The target is a probable redox protein of the C_GCAxxG_C_C family from Desulfobulbales, or possibly one domain of it.

Target sequence: MNEHIDTEQAAQLAGEYFGNGYHCAEAVLRALLDTMGEDSQPIVPYATAFGGGFGETFMEACGVVSGSLIAIGHKYGRKQQGDSWKEAGLLGRAVVERFIKLHGTCNCGILRNRFGEEEQMDLCREVVIQGTKSLATILNEKVDEDRASVEQRQKKCSNCA

The binder is a helical miniprotein of 63 residues.

Starting sequence: QNYRDFYRAYFDYRRAALLNGADTKELDELFERYLEEALATGDFDEAFRKLSREGYRVFRREV

The two are predicted to dock like this:
């Protein structure tokens, strides 16, 4: 059943998980799934290799983006070969665009270079918290859109009862 | 040489400004200044460090 995610709880859990046994991608993914009441244990390992701007190279995307995309794939990924991937793709676009609008970049290296070594963990935790909140908000908006679409089809059908 | 990272920081912040409907003039001027300094000194690592911080500050003022 698709219900709204408690966005404040998801953000809080992600901040707690980050640096407590989980890196940024793992923290976002686990926090979201736990808050949704799903078993995160089999899914979180898919996030591990994305840490540190992909494999600790610090050259590519922040793990907040990577973990968010894995969560989207888990919920909205296409199930059969050849199905449209537009649903998951649009959600991924929303994550990336909101992240860029807020932080100026998705690039792990640029973010870390901006933060500096002493503040990096604290500032990355804030990115994790905010990114998890943004992800949950995007998914809640998707739930609302899906409900509205179902209601509209039922009105059109005239036999909806 | 970190000139690729320096340019990437500029392009990322510029894209972010445009996504927010913000003016890029101050950012463009900052980039040009740091580029001139880096070309004169050969130090693109310093340019990357400076642009990462100061480019963000400029971006945030416009957003």

The site on the target comprises helical residues Ile100 to His103 and Gly109, Ile110, Asn113 and Arg114, along with loop residues Met59, Glu60, Gly104, Thr105 and Asn107. The binder meets it with its first and third helices. All structures here are models, and each gain, loss or preservation of binding is computed rather than measured. Every step mutates the parent sequence, meaning the best design so far, and is compared with it.

The first step is D12M, and computed binding goes down sharply. In the parent, Asp12 of the binder's first helix rests against the target's Thr105 and hydrogen-bonds to it. With methionine, the model cannot place the binder reliably. A longer, nonpolar side chain is probably a poor substitute for a carboxylate paired with this polar loop residue.

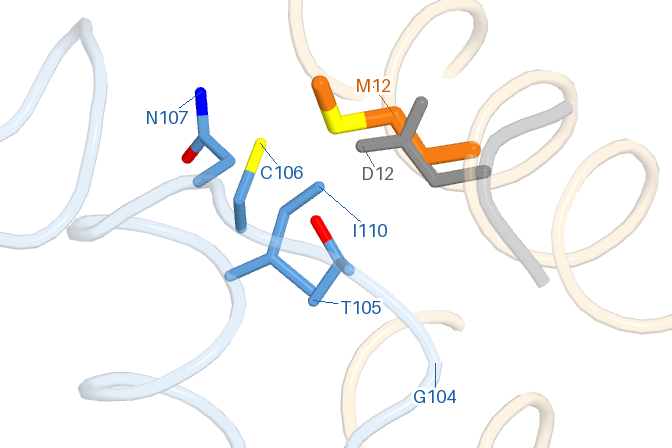
D12M beside the target's Gly104, Thr105, Asn107 and Ile110, with the old side chain gray, the new one orange and target residues blue. Only one of the repeated predictions is pictured each time, with dashes for its possible hydrogen bonds; a bond that most other predictions lack is treated as absent in the text.

With R49K, in the third helix, computed binding holds about level. Arginine only grazes the target's Asn113, and lysine does the same while keeping the positive charge. A hydrogen bond appears between the binder's Tyr13 and the target's Arg114 without evident benefit, and the parent stays.

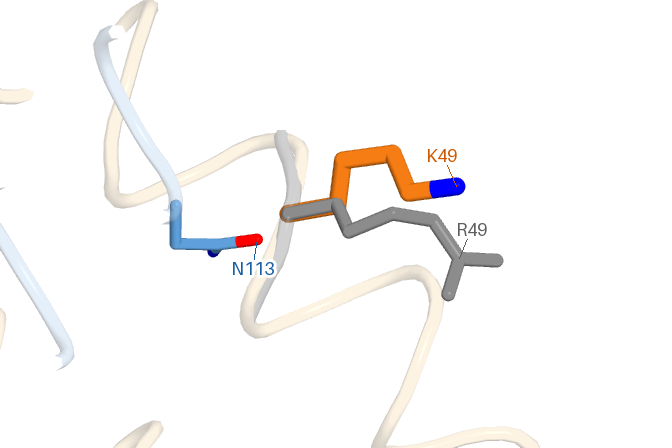
R49K near the target's Asn113.

Next comes L19P, which sends computed binding far down. The binder's Leu19 lies against Ile100 and Lys101 of the target, whereas the variant finds no dependable position. Proline shortens the greasy side chain and lacks the backbone NH that a helix uses, so both packing and helix shape may suffer.

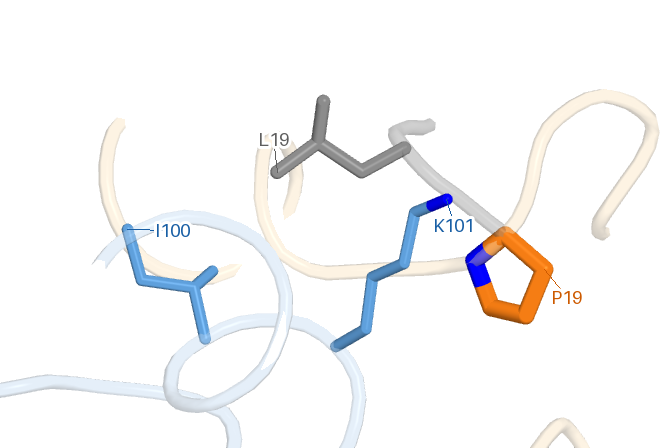
L19P laid onto the parent's pose, beside the target's Ile100 and Lys101.

Y13F and N20Q arrive together in the first helix, and computed binding goes down. Phe13 keeps tyrosine's contact with the target's Gly104 and also reaches Ile110, as the binder's Asp12 now does. Gln20 still touches the target's Lys101 but loses asparagine's hydrogen bond to its backbone. The binder's Ala16 also leaves Ile100, and Leu19 leaves both Ile100 and Lys101. This end of the helix seems to loosen, though neither mutation can be blamed individually.

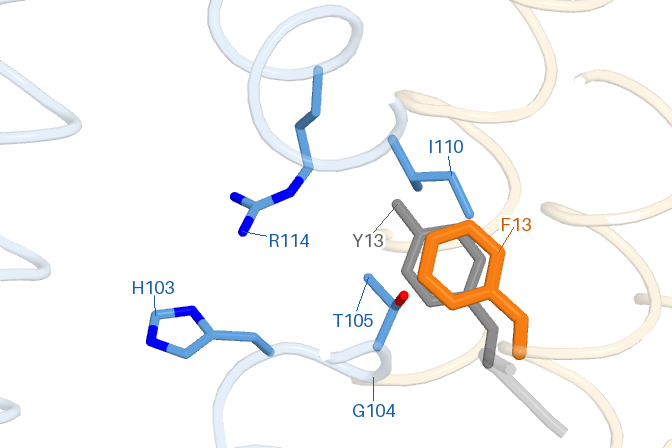
Y13F among the target's Gly104, Ile110 and Arg114.

Computed binding goes down with R8Y. The binder's Arg8 forms a salt bridge with the target's Glu60, hydrogen-bonds to the backbone of Met59 and lies along Asn107 and Ile110. Tyrosine merely brushes Ile110. A neutral, rigid ring apparently cannot replace a flexible chain that carries a positive charge to the acidic loop.

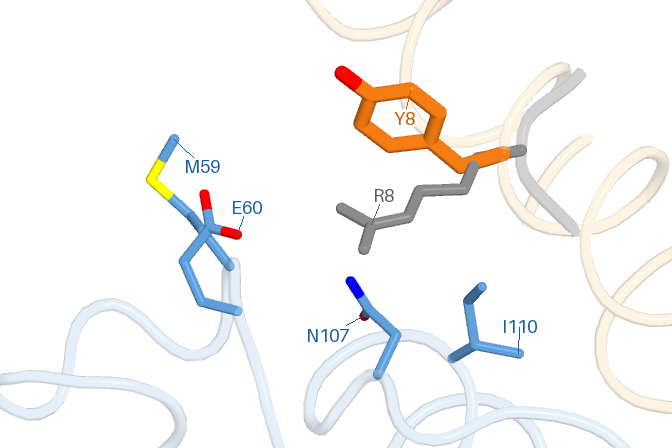
R8Y with the target's Met59, Glu60, Asn107 and Ile110.

F59A leaves computed binding essentially unchanged. Phe59, in the binder's third helix, covers the target's Gly104, while alanine makes no lasting contact. Meanwhile the binder's Tyr13 gains a contact with Ile110 and a hydrogen bond to Arg114, and its Tyr56 bonds to the backbone of Leu102. Either the ring contributes little or these neighbors compensate. The parent keeps Phe59.

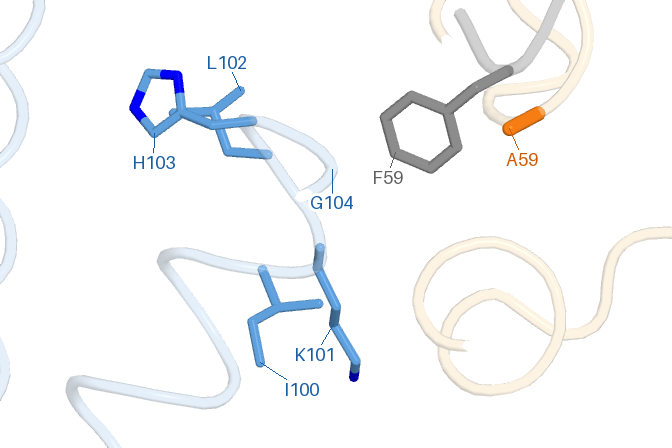
F59A facing the target's stretch from Ile100 to Gly104.

The step to Y56D takes computed binding steeply down. The binder's Tyr56 sits against His103 and Arg114 of the target, and with aspartate the placement becomes uncertain. An acid near arginine might look attractive, but aspartate is short and probably cannot replace the broad surface of the ring.

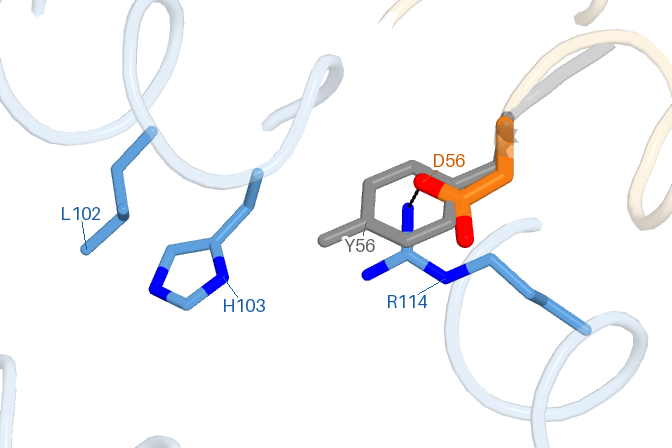
Y56D beside the target's Leu102, His103 and Arg114.

When A9W is paired with A16T, computed binding goes down by a wide margin. Both alanines face the target from the first helix, Ala9 against Ile110 and Ala16 against Ile100 and Gly104. The variant has no convincing docked arrangement. Tryptophan's bulk or threonine's branching could crowd these close approaches, and the pair does not reveal which matters more.

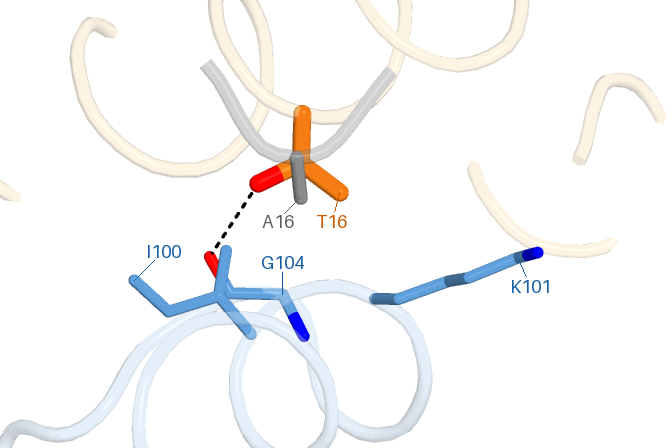
A16T next to the target's Ile100, Lys101 and Gly104.

Combining D12S with Y13F brings computed binding sharply down. The parent's Asp12 bonds to the target's Thr105 and its Tyr13 rests on Gly104, but this variant cannot be positioned with confidence. Phe13 was compatible with a defined complex earlier, so suspicion leans toward serine, which is shorter than aspartate and uncharged. The two could also be acting together.

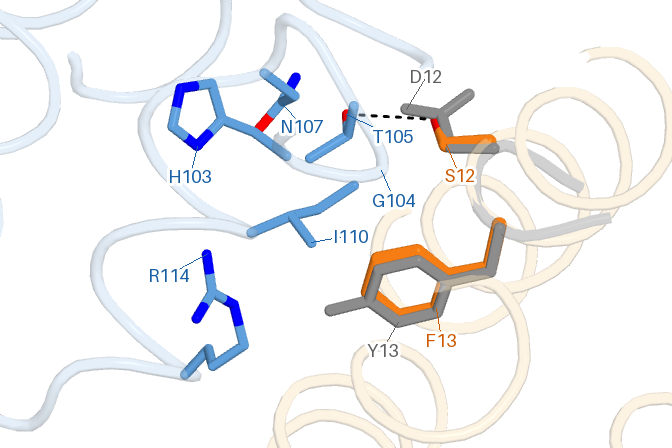
D12S and Y13F around the target's Gly104, Thr105, Ile110 and Arg114.

A9M and R53Q follow, and computed binding goes down heavily. Met9 still touches the target's Ile110, but Gln53 gives up arginine's contact with Arg114. In the third helix, the binder's Phe48 and Ser52 lose their hydrogen bonds to Asn113. New contacts form from the binder's Tyr13, Phe59 and Arg60 to the target's Arg114, His103 and Leu102, respectively. The pattern suggests a shifted helix, which either mutation might cause.

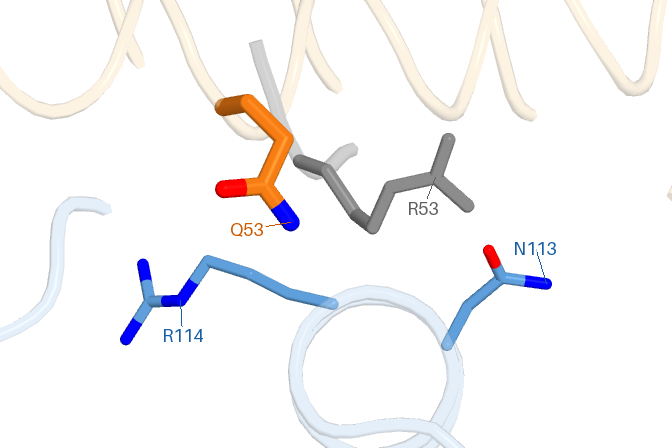
R53Q near the target's Asn113 and Arg114.

With L19D, computed binding goes a long way down. Leucine's packing against the target's Ile100 and Lys101 gives way to an unsettled complex, despite the chance of pairing an acid with lysine. Together with the proline result, this suggests that position 19 needs a sizable hydrophobic side chain that sits well in a helix.

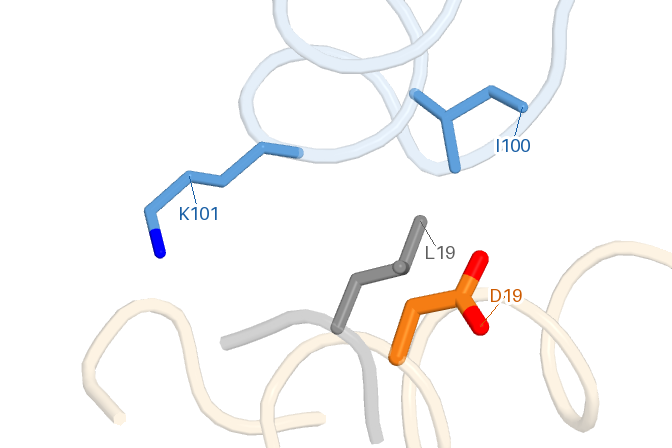
L19D beside the target's Ile100 and Lys101.

The next mutation is D5N, and computed binding goes up. Neither aspartate nor asparagine at this first-helix position keeps in touch with the target, so contacts do not explain the gain. Removing a negative charge may have an indirect effect. The parent sequence now carries D5N.

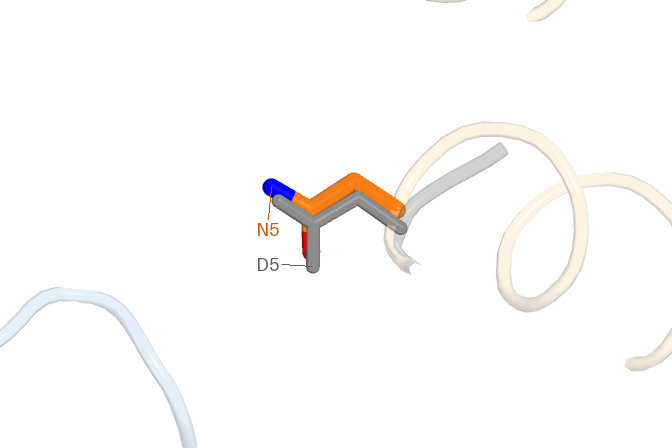
D5N, with no target residue close enough to be drawn.

For R14G in the first helix plus E32R in the second, computed binding goes down. Neither position engages the target steadily before or after, leaving no explanation in the contacts. Glycine tends to destabilize helices, and a charge reversal could disturb the binder's own fold.

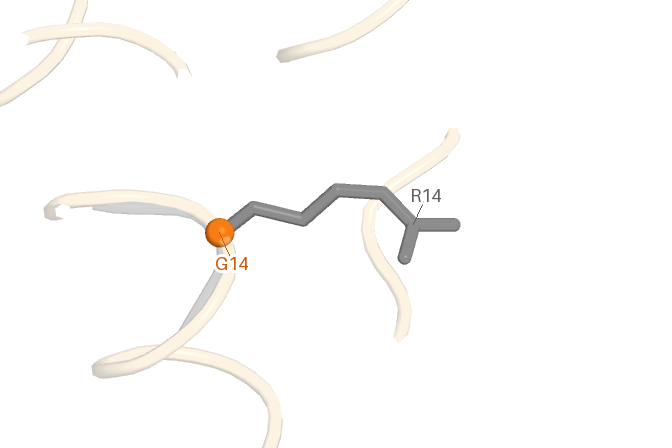
R14G, with no target residue within drawing range.

S52A and E62N, both in the third helix, make computed binding go up. Ala52 retains serine's packing against the target's Asn113 and Arg114, although the hydroxyl's hydrogen bond to Asn113 disappears, as does the one from the binder's Phe48 backbone. Position 62 has no stable target contact in either form. Alanine's preference for helices or the removal of another negative charge could help, but their effects cannot be separated. Both mutations join D5N in the parent sequence.

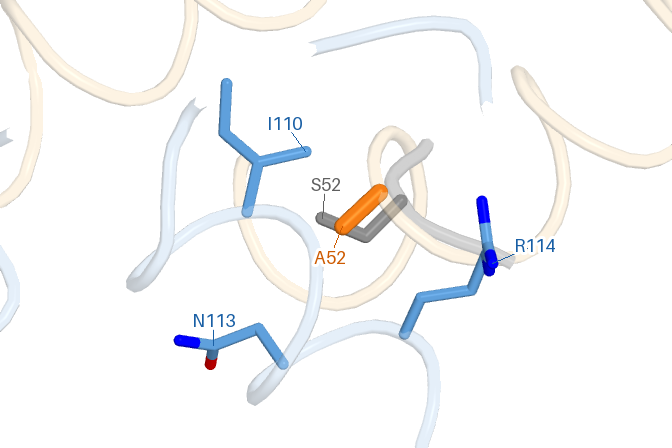
S52A with the target's Ile110, Asn113 and Arg114.

On introducing Y13I, computed binding goes down greatly. Ile13 still touches the target's Gly104 and even adds a backbone-to-backbone hydrogen bond with it, while the binder's Arg8 loses contact with Ile110. These changes hardly account for so large a drop. Possibly a branched side chain fits this spot less well than a flat ring.

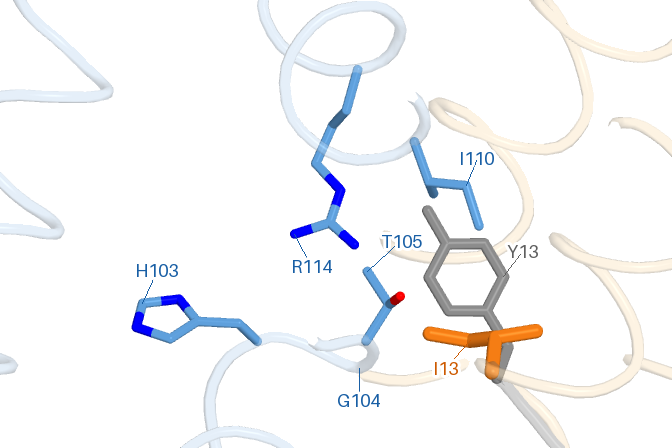
Y13I among the target's His103, Gly104, Thr105 and Arg114.

D12Y with F48H drives computed binding far down. In the parent, Asp12 bonds to the target's Thr105, and Phe48 of the third helix lies against Ile110 and Asn113. The variant yields no trustworthy placement. Tyrosine may be too large beside the loop, and histidine is a more polar partner for Ile110, so either could be responsible.

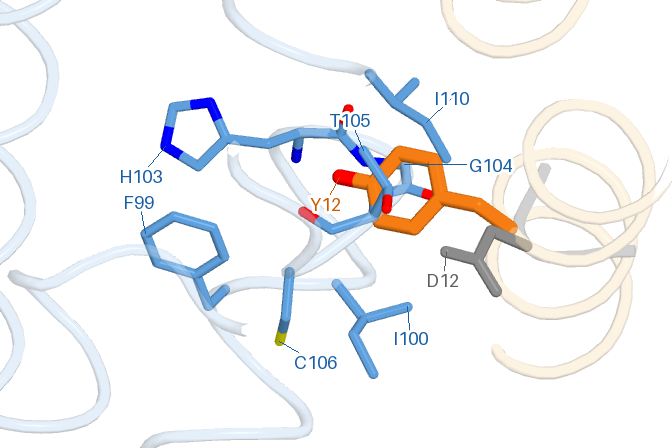
D12Y laid onto the parent's pose, near the target's Ile100, Gly104, Thr105 and Ile110.

R8Y returns alongside Y56L, and computed binding goes down drastically. The parent's Arg8 pairs with the target's Glu60, while its Tyr56 lies on His103 and Arg114 and now also hydrogen-bonds to the Leu102 backbone. The variant's position is left undetermined. R8Y alone did less harm in the earlier parent, suggesting an added cost from leucine, which has neither ring nor hydroxyl.

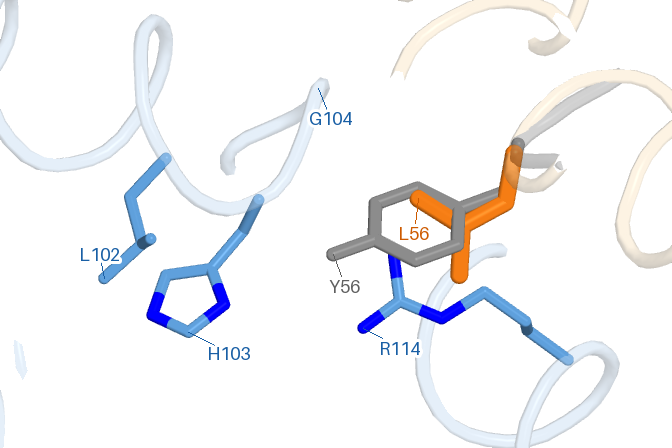
Y56L laid onto the parent's pose, beside the target's Leu102, His103 and Arg114.

With A9L and R15E in the first helix, computed binding goes down substantially. Leu9 stays on the target's Ile110, but the binder's Arg8 loses its contact there, and Glu15 lacks arginine's faint touch on Ile100. The binder's Tyr13 gains a hydrogen bond to Arg114 and its Leu19 reaches Glu97, to no net benefit. Crowding at position 9 would fit all the larger residues tried there, though each came with a second mutation, here a charge reversal.

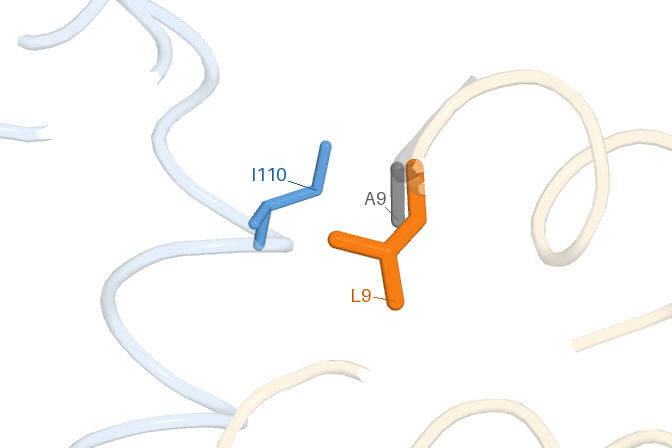
A9L against the target's Ile110.

The best design overall carries D5N, S52A and E62N. Its computed binding is far above that of the starting design, and its interface is predicted with confidence.

Final sequence: QNYRNFYRAYFDYRRAALLNGADTKELDELFERYLEEALATGDFDEAFRKLAREGYRVFRRNV

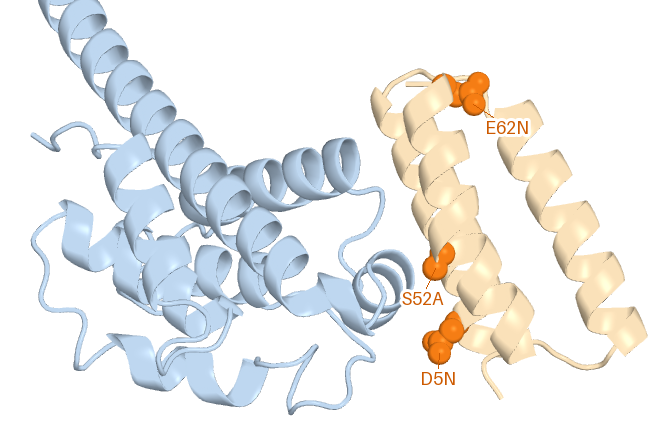
The whole final complex, with the target pale blue, the binder pale orange and side chains that differ from the start as orange spheres.

For this target, the predictions favor a first helix with a long, positive Arg8 reaching the target's Glu60, a short, acidic Asp12 at Thr105, an aromatic Tyr13 over Gly104 and a hydrophobic Leu19 against Ile100 and Lys101. Evidence from paired mutations, which is less certain, supports small alanines at binder positions 9 and 16 and keeping Asn20 for its bond to the target's Lys101 backbone.

In the third helix, they favor the ring of Tyr56 against the target's His103 and Arg114 and, more tentatively, Phe48 on Ile110 and arginine at position 53. Alanine serves at position 52 without a hydrogen bond, while position 49 tolerates lysine and position 59 alanine. Neutral asparagines in place of acids at positions 5 and 62 are also favored, although only the first was tested alone.

The models argue against acids at binder positions 19 and 56, proline at 19, branching at 13 and replacing Arg8 or Asp12, and they counsel caution with bulk at 9 or glycine at 14. An extra hydrogen bond is no guarantee of better predicted binding, and residues away from the interface deserve attention too.